# A nanobody against a Streptosporangiaceae anti-sigma factor antagonist

A glutamate projects from a helix of the target, an anti-sigma factor antagonist from Streptosporangiaceae, placing a negative charge beside a patch of leucine and valine side chains. The binder facing this site is a nanobody (VHH) of 116 residues.

Target sequence: MTTPLEISVSEHKTVTVITLAGELDIATGDMVRSVVKELVGEGRTRVVIDASPLRFCDASGLEALLDSRAYILSVGGSLRLAGVHGVLALVLDVTGLRDLFVINKTPAESVTALSVTRQLSVV

Starting nanobody: QLQLVESGGGLVQAGGSLRLSCTASGSTYFIGWFRQGPGKEREFVAYISTRSGNTYYADSVKGRFTISRDNAKNTLYLQMNSLKSEDTAVYYCAAVPADNFLYRVWGKGTRVTVSS

Predicted complex (target, then binder):
Amino acid sequence: MTTPLEISVSEHKTVTVITLAGELDIATGDMVRSVVKELVGEGRTRVVIDASPLRFCDASGLEALLDSRAYILSVGGSLRLAGVHGVLALVLDVTGLRDLFVINKTPAESVTALSVTRQLSVV
Amino acid sequence: QLQLVESGGGLVQAGGSLRLSCTASGSTYFIGWFRQGPGKEREFVAYISTRSGNTYYADSVKGRFTISRDNAKNTLYLQMNSLKSEDTAVYYCAAVPADNFLYRVWGKGTRVTVSS
């Protein structure tokens, strides 16, 4: 028995936050891939994935995050993870794939970091 | 108990190639390549998804290394091209067993030495 995944999307200036609540696995990973595809199609390519309410993640779920990362990067976007804890942290450690992601403790930190990197002079 | 056996390591000149193999004795949830250079921490090298066949690499090896899998032989490969002295390391196959994904099993490793 699997608990479904709930995905919330919120906008913070030029940064989009995807919040994952529930279980990320083979049954739900395509939901994340689809949301990311739609955001990129709308020109939203500065993305934070907030895993704070994520209760479960396995290798298939991690692959959905890797695929989303690859897609966003392929169009010149940026991806950060936030709220990495519990089983997601364990899966990242056990697989050794943590270093492929840019990770902040909180989604607010990730939003700030992505907002600041577009610092432009007066034009 | 899951066992992993690496082979294919050796001495090679810079610019050369080697192919590493890792045979698993059972089903794995995750399987990939890691390495540990002299005086360094063990680091991720490459992973291949058993579901999709998609491949994932550390930035330091992208474009030079290719991971692949032969499911009939339960064998994982790492083709290493354009080798550099900084690729000198003991290369480990690592896997998470299909029946207990709380820990990672390591092979004994195979040594790769790249000379200039």

All structures are computed, and each change in binding is a model's estimate for the interface, not a measurement. Numbering runs sequentially along each chain rather than by an antibody scheme, and residues belong to the binder unless marked as the target's.

At the start, Y47 and S49 hydrogen-bond to target E63, and N54 and Y56 to target D67. F30, F44 and Y47 gather around target L97, while R104 in CDR3 bonds to the backbone of target D93 and V94. Each variant is built on and compared with the reference, meaning the best design so far.

## CDR2 and its surroundings

Variant Y47R/R51L, modelled against the target, shows a large loss in affinity. In the reference, framework residue Y47 lies against target E63 and L97, and R51 touches target I26 near the like-charged target R33. The variant cannot be placed reliably, so its contacts are unknown and neither replacement can be singled out.

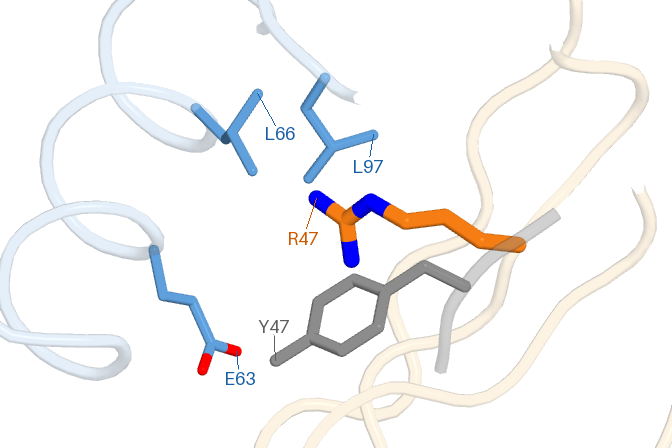
Y47R beside target E63, L66 and L97, with the old side chain gray, the new one orange and target residues blue. In every panel, a dashed line is a polar contact in that particular model; the description keeps to bonds found in a majority of the models.

In the presence of S49R, predicted binding appears greatly diminished. An arginine might seem a natural partner for target E63, but no dependable binding arrangement emerges. The small serine already reaches that carboxylate, so a much longer side chain probably has no room.

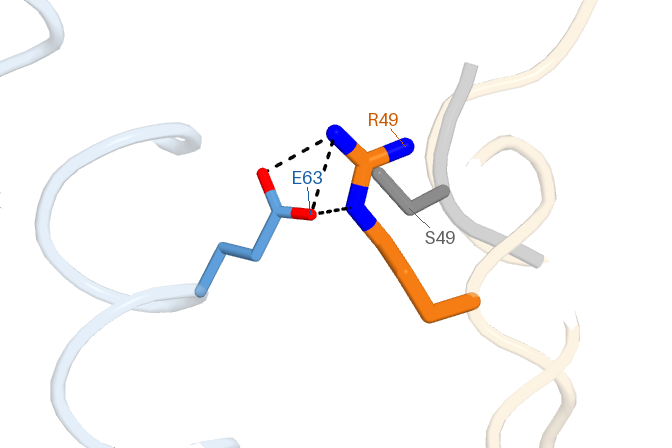
S49R beside target E63.

## CDR1, CDR2 and the end of CDR3

The Y29F variant is expected to bind on par with the reference. Removing this CDR1 hydroxyl removes a hydrogen bond to the backbone of target A59, though the ring rests on target A59 and S60. Among other shifts, S52 takes over from Y47 in bonding to target E63. The hydroxyl seems dispensable here, but without a gain Y29 stays.

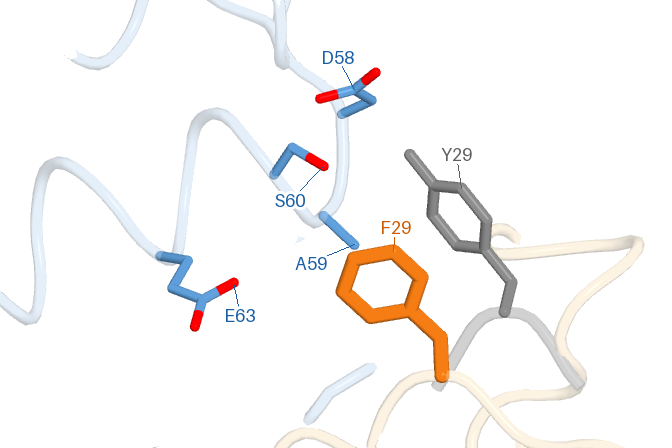
Y29F with target D58, A59, S60 and E63.

Variant R104Y gives a large loss in computed affinity. The arginine lies along target V94 and donates hydrogen bonds to the backbone there, whereas the tyrosine variant has no trustworthy placement. A rigid phenol probably cannot reach exposed carbonyls as a guanidinium on a flexible chain does.

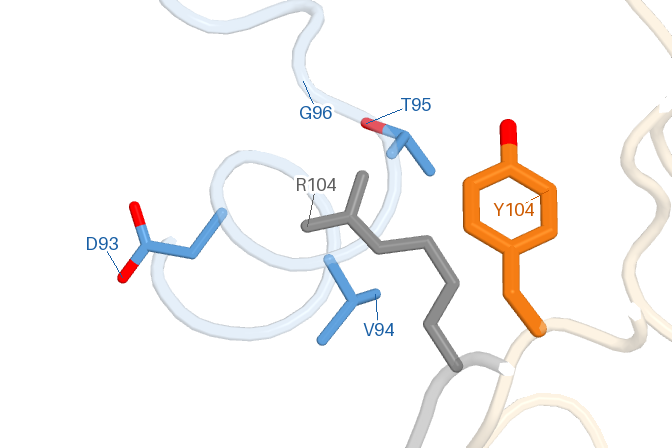
R104Y beside target D93, V94, T95 and G96.

With S49N present, modelled binding appears diminished. Asparagine keeps the hydrogen bond to target E63 and presses more closely on it. Meanwhile S52 gains a bond to that glutamate, and Y47 leaves it for the backbone of target T95. The extra bulk may disturb the polar network.

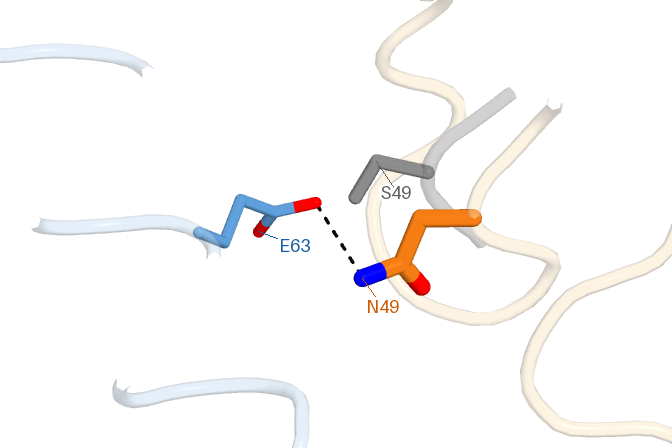
S49N beside target E63.

## The stem of CDR3

The R104I variant is predicted to bind far more weakly than the reference. Isoleucine could in principle offer nonpolar contact to target V94, but its side chain donates no hydrogen bonds, and the complex becomes uncertain. Together with R104Y, this suggests that arginine's reach and polar tip matter.

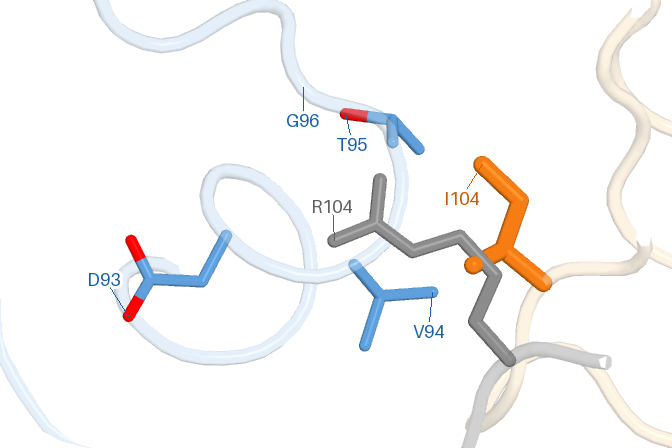
R104I with target D93 through G96.

Variant V96I/P97D, assessed against the target, shows a loss in predicted affinity. In the reference V96 touches target V94, and P97 has no lasting target contact. The variant gives no reliable structure to inspect. Losing proline could loosen CDR3, but the replacements are not separated here.

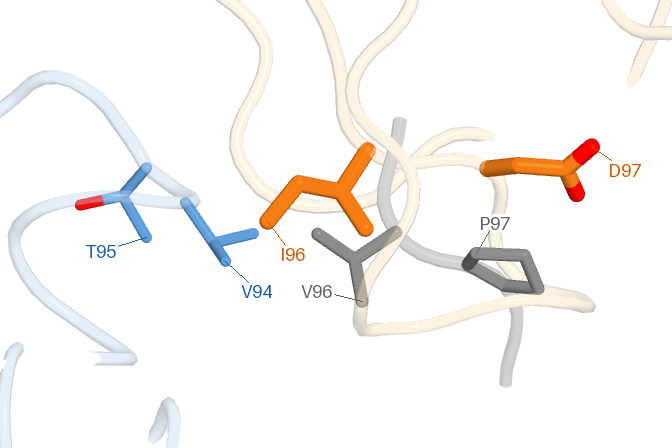
V96I/P97D near target V94 and T95.

In the presence of Y47F/R104Y, computed binding appears sharply diminished. The pair removes both the hydroxyl that bonds to target E63 and the arginine that holds the target backbone, leaving the docking uncertain. R104Y alone is already very costly, so this says little about phenylalanine at 47.

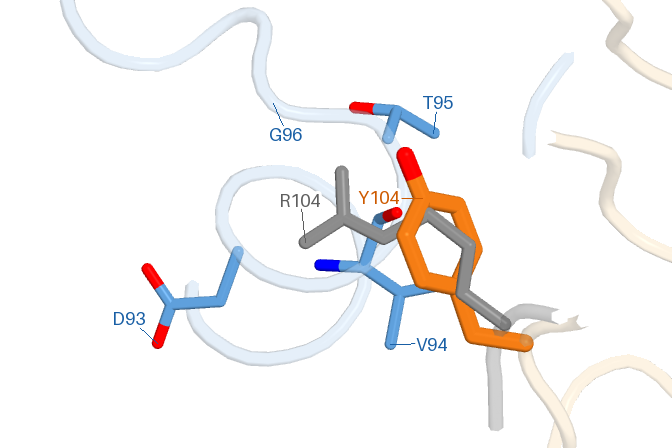
R104Y, with the variant laid onto the earlier design's pose, beside target D93 through G96.

The R51G/R104Y variant is expected to bind much more weakly than the reference. Glycine has no side chain to meet target I26, and again no settled complex emerges. R104Y could account for the whole loss, so the effect of R51G remains unknown.

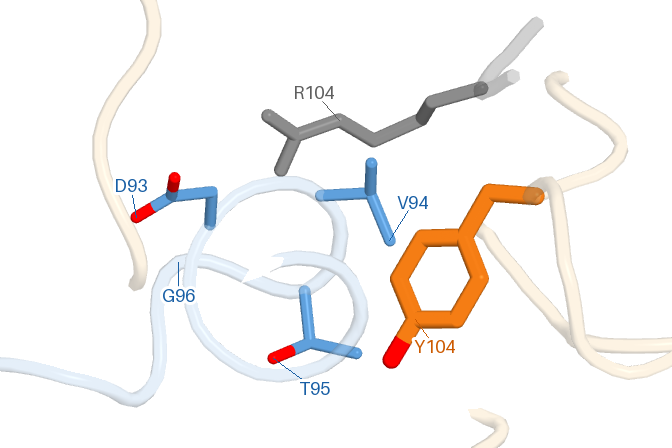
R104Y near target D93, V94, T95 and G96.

## CDR2 and the neighbouring framework

Variant R51Y shows essentially no change in modelled affinity. Tyrosine keeps the contact with target I26, lies against target R33 without charge repulsion and hydrogen-bonds to target D30, while its backbone bonds to target E63. These attractive contacts do not explain the flat result, and R51 stays.

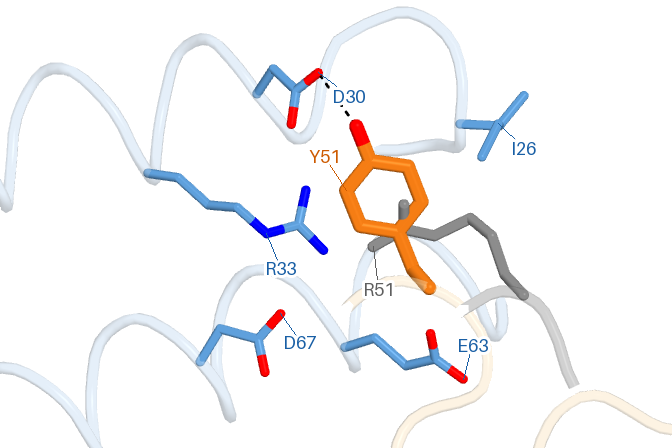
R51Y among target I26, D30, R33, E63 and D67.

With Y47W/V96I present, predicted binding appears enhanced. Tryptophan gives up tyrosine's bond to target E63, bonds instead to the backbone of target T95, and covers target T95 and L97. I96 reaches target T95 as well as V94. Elsewhere S52 engages target E63, and F101 meets target F56 and V87.

An indole, with its broad face and hydrogen-bond donor, plausibly suits a nonpolar patch edged by a carbonyl, although this variant alone cannot divide the credit. Both replacements enter the reference.

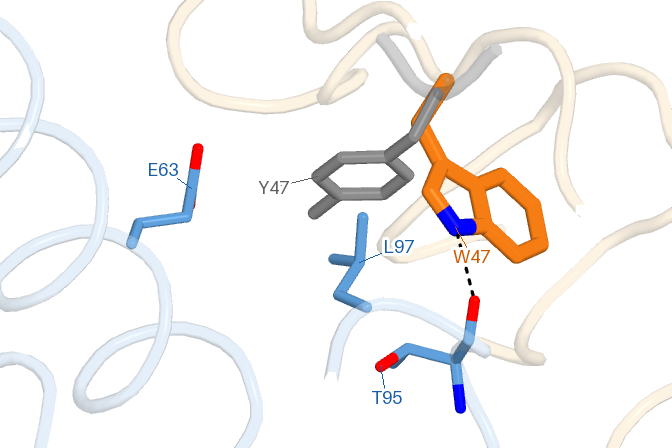
Y47W with target E63, T95 and L97.

The Y29D/Y56W variant is predicted to bind more weakly than this new reference. Position 29 still touches target A59, and position 56 target L66. However, the bond that Y56 makes to target E63 in the reference disappears, while N54 gains one. That exchange, or an added negative charge near an acidic surface, could be responsible.

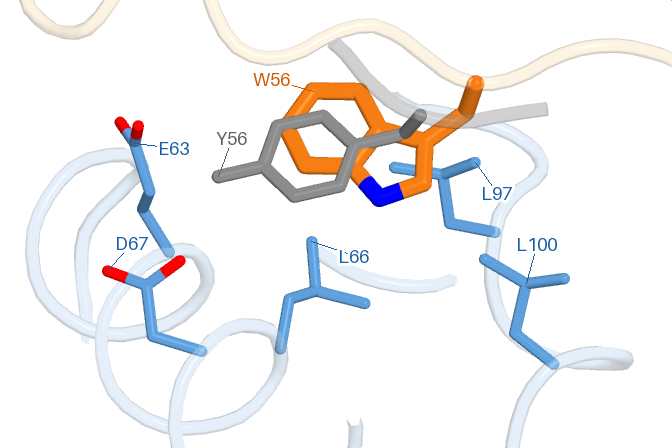
Y56W among target E63, L66, D67, L97 and L100.

## CDR3 and the start of the glutamate's helix

Variant F101M, modelled against the target, shows a large gain in affinity. Phenylalanine contacts target F56, D58, V87 and V91. Methionine instead lies along target D58, A59 and S60, and its backbone hydrogen-bonds to that of target A59. Y29 and F30 gain contacts on the same helix, while I96 eases away from target V94 and T95.

The slimmer, flexible side chain probably lets the main chains approach and pair. M101 joins W47 and I96 in the reference.

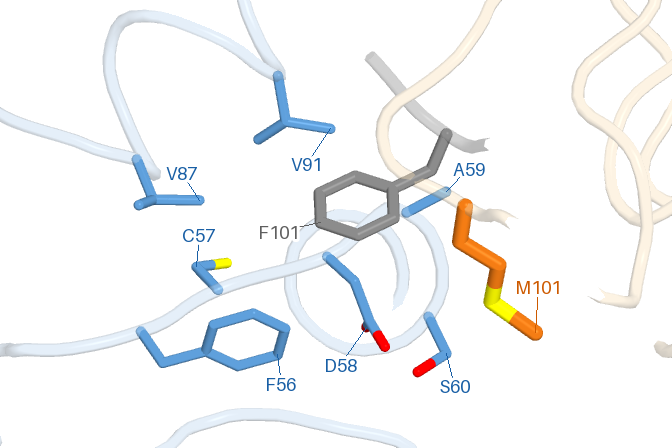
F101M with target F56 through S60, V87 and V91.

In the presence of M101Y, computed binding appears greatly diminished. Tyrosine still touches target D58 and A59, but loses target S60 and the backbone pairing. Both aromatic residues tried here lack that bond, which supports the idea that a ring obstructs close approach.

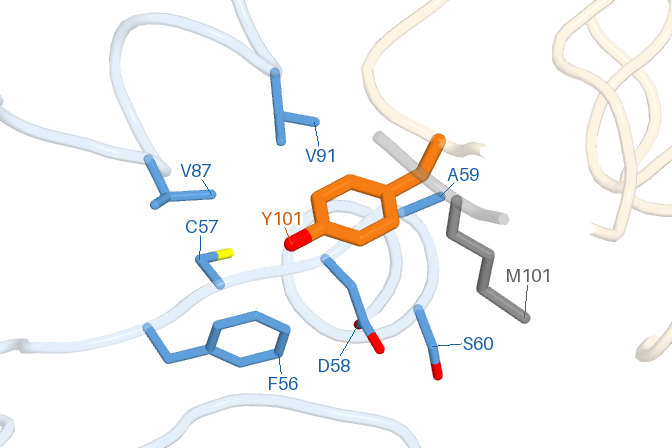
M101Y with target F56 through S60, V87 and V91.

The R51L/I96V variant is expected to bind far more weakly than the reference. R51 only grazes target I26, and I96 is only loosely near target A59, V94 and T95, yet the variant cannot be positioned with confidence. Such light contacts do not explain the loss. Both variants containing R51L fare badly, but neither isolates it.

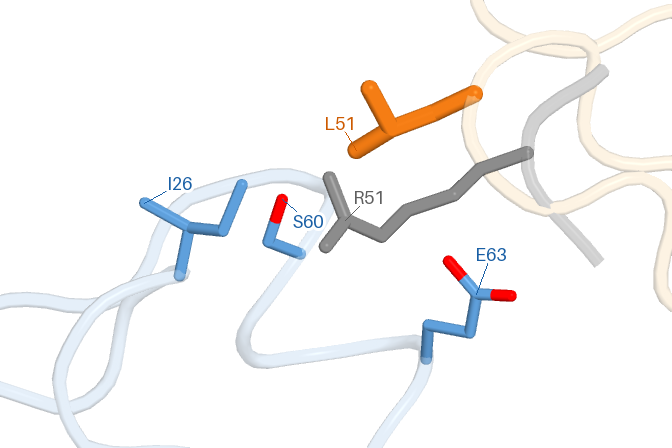
R51L near target I26, S60 and E63.

Variant L102F gives a large loss in predicted affinity. Phenylalanine keeps leucine's contacts with target F56, D58 and V87 and adds target L90 and V91. Next door, however, M101 loses its backbone bond to target A59 and its contact with target S60. The larger ring seems to gain hydrophobic contact by displacing a more valuable part of the loop.

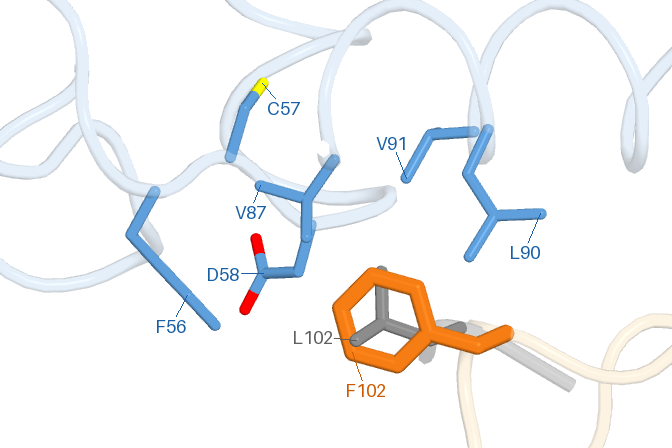
L102F among target F56, D58, V87, L90 and V91.

## Around target T95 and E63

With W47Y present, modelled binding appears strongly diminished. The restored tyrosine bonds to the backbone of target T95 and touches target T95 and L97, just as tryptophan does, so its own contacts do not explain the drop. Farther away, Y29 loses contact with target S60 and E63, and F44 shifts from target G96 to L100. This reversion isolates the value of W47 in the current reference, where its larger ring may set the angle of docking.

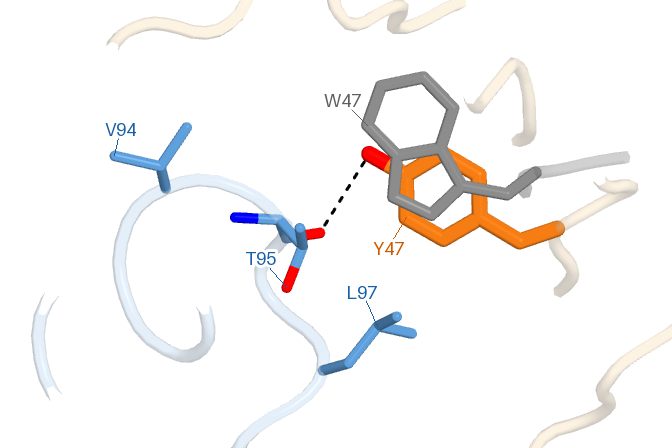
W47Y beside target V94, T95 and L97.

The I96L/R104Q variant is predicted to bind more weakly than the reference. Leucine stays at the fringe of the interface, like isoleucine. Glutamine keeps contact with target V94 but loses the hydrogen bond to its backbone, and M101 no longer pairs with target A59. This fits a need for arginine at 104, though I96L may contribute.

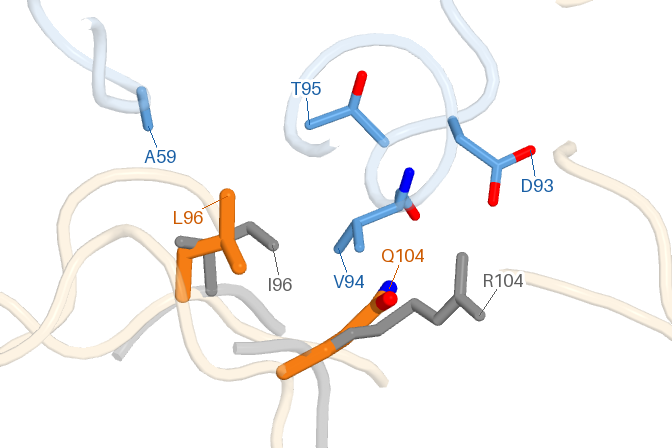
I96L/R104Q with target A59, D93, V94 and T95.

Variant S49N, built on the current reference, shows a large loss in computed affinity. Asparagine again bonds to and presses on target E63, but now S52 loses its bond to that glutamate and Y29 no longer rests against it. F30 also leaves target T95. The penalty exceeds that in the starting design, perhaps because the glutamate is now more closely surrounded.

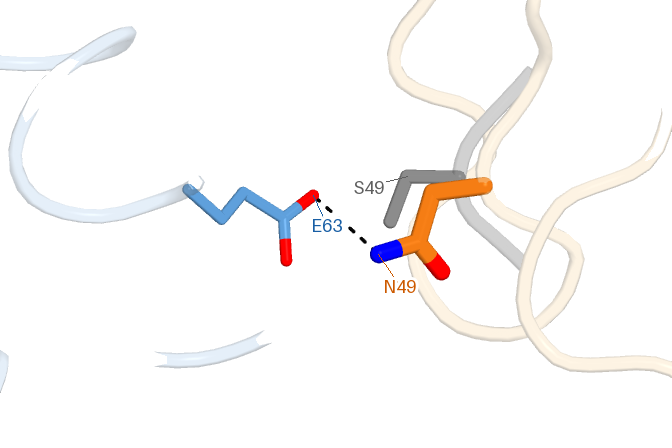
S49N next to target E63.

## The whole interface

The best design overall is Y47W/V96I/F101M, with a confidently modelled interface and predicted binding far stronger than at the start.

Final nanobody: QLQLVESGGGLVQAGGSLRLSCTASGSTYFIGWFRQGPGKEREFVAWISTRSGNTYYADSVKGRFTISRDNAKNTLYLQMNSLKSEDTAVYYCAAIPADNMLYRVWGKGTRVTVSS

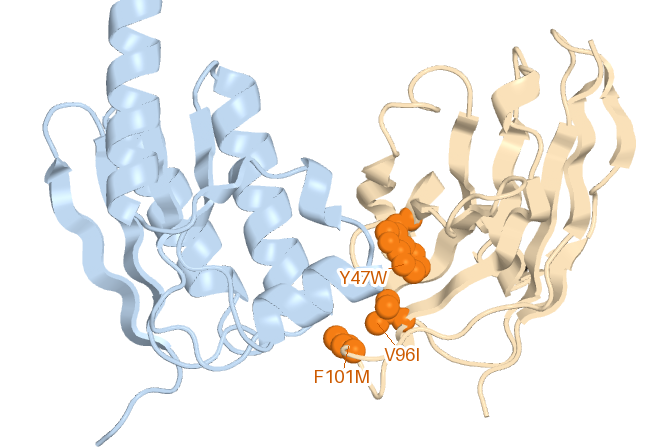
The whole final complex, with the target pale blue, the binder pale orange and side chains that differ from the start as orange spheres.

The predictions favor a binder that surrounds target E63 with neutral hydroxyls, supplied here by Y29, S49, S52 and Y56, while N54 bonds to target D67. Position 49 does best small, with serine preferred to asparagine or arginine. At target T95 and L97, they favor tryptophan at 47, supported by the rings of F30 and F44. Isoleucine at 96 is carried along, but its own benefit is never isolated.

In CDR3, the predictions favor side chains that allow bonds to the target's backbone: flexible methionine at 101 for pairing with target A59, leucine beside it at 102, and arginine at 104 to reach target V94. They argue against aromatic rings at 101 or 102, extra bulk at 49 and removal of R104. Added contacts alone are a poor guide on this target, especially when they come at the cost of the backbone pairing.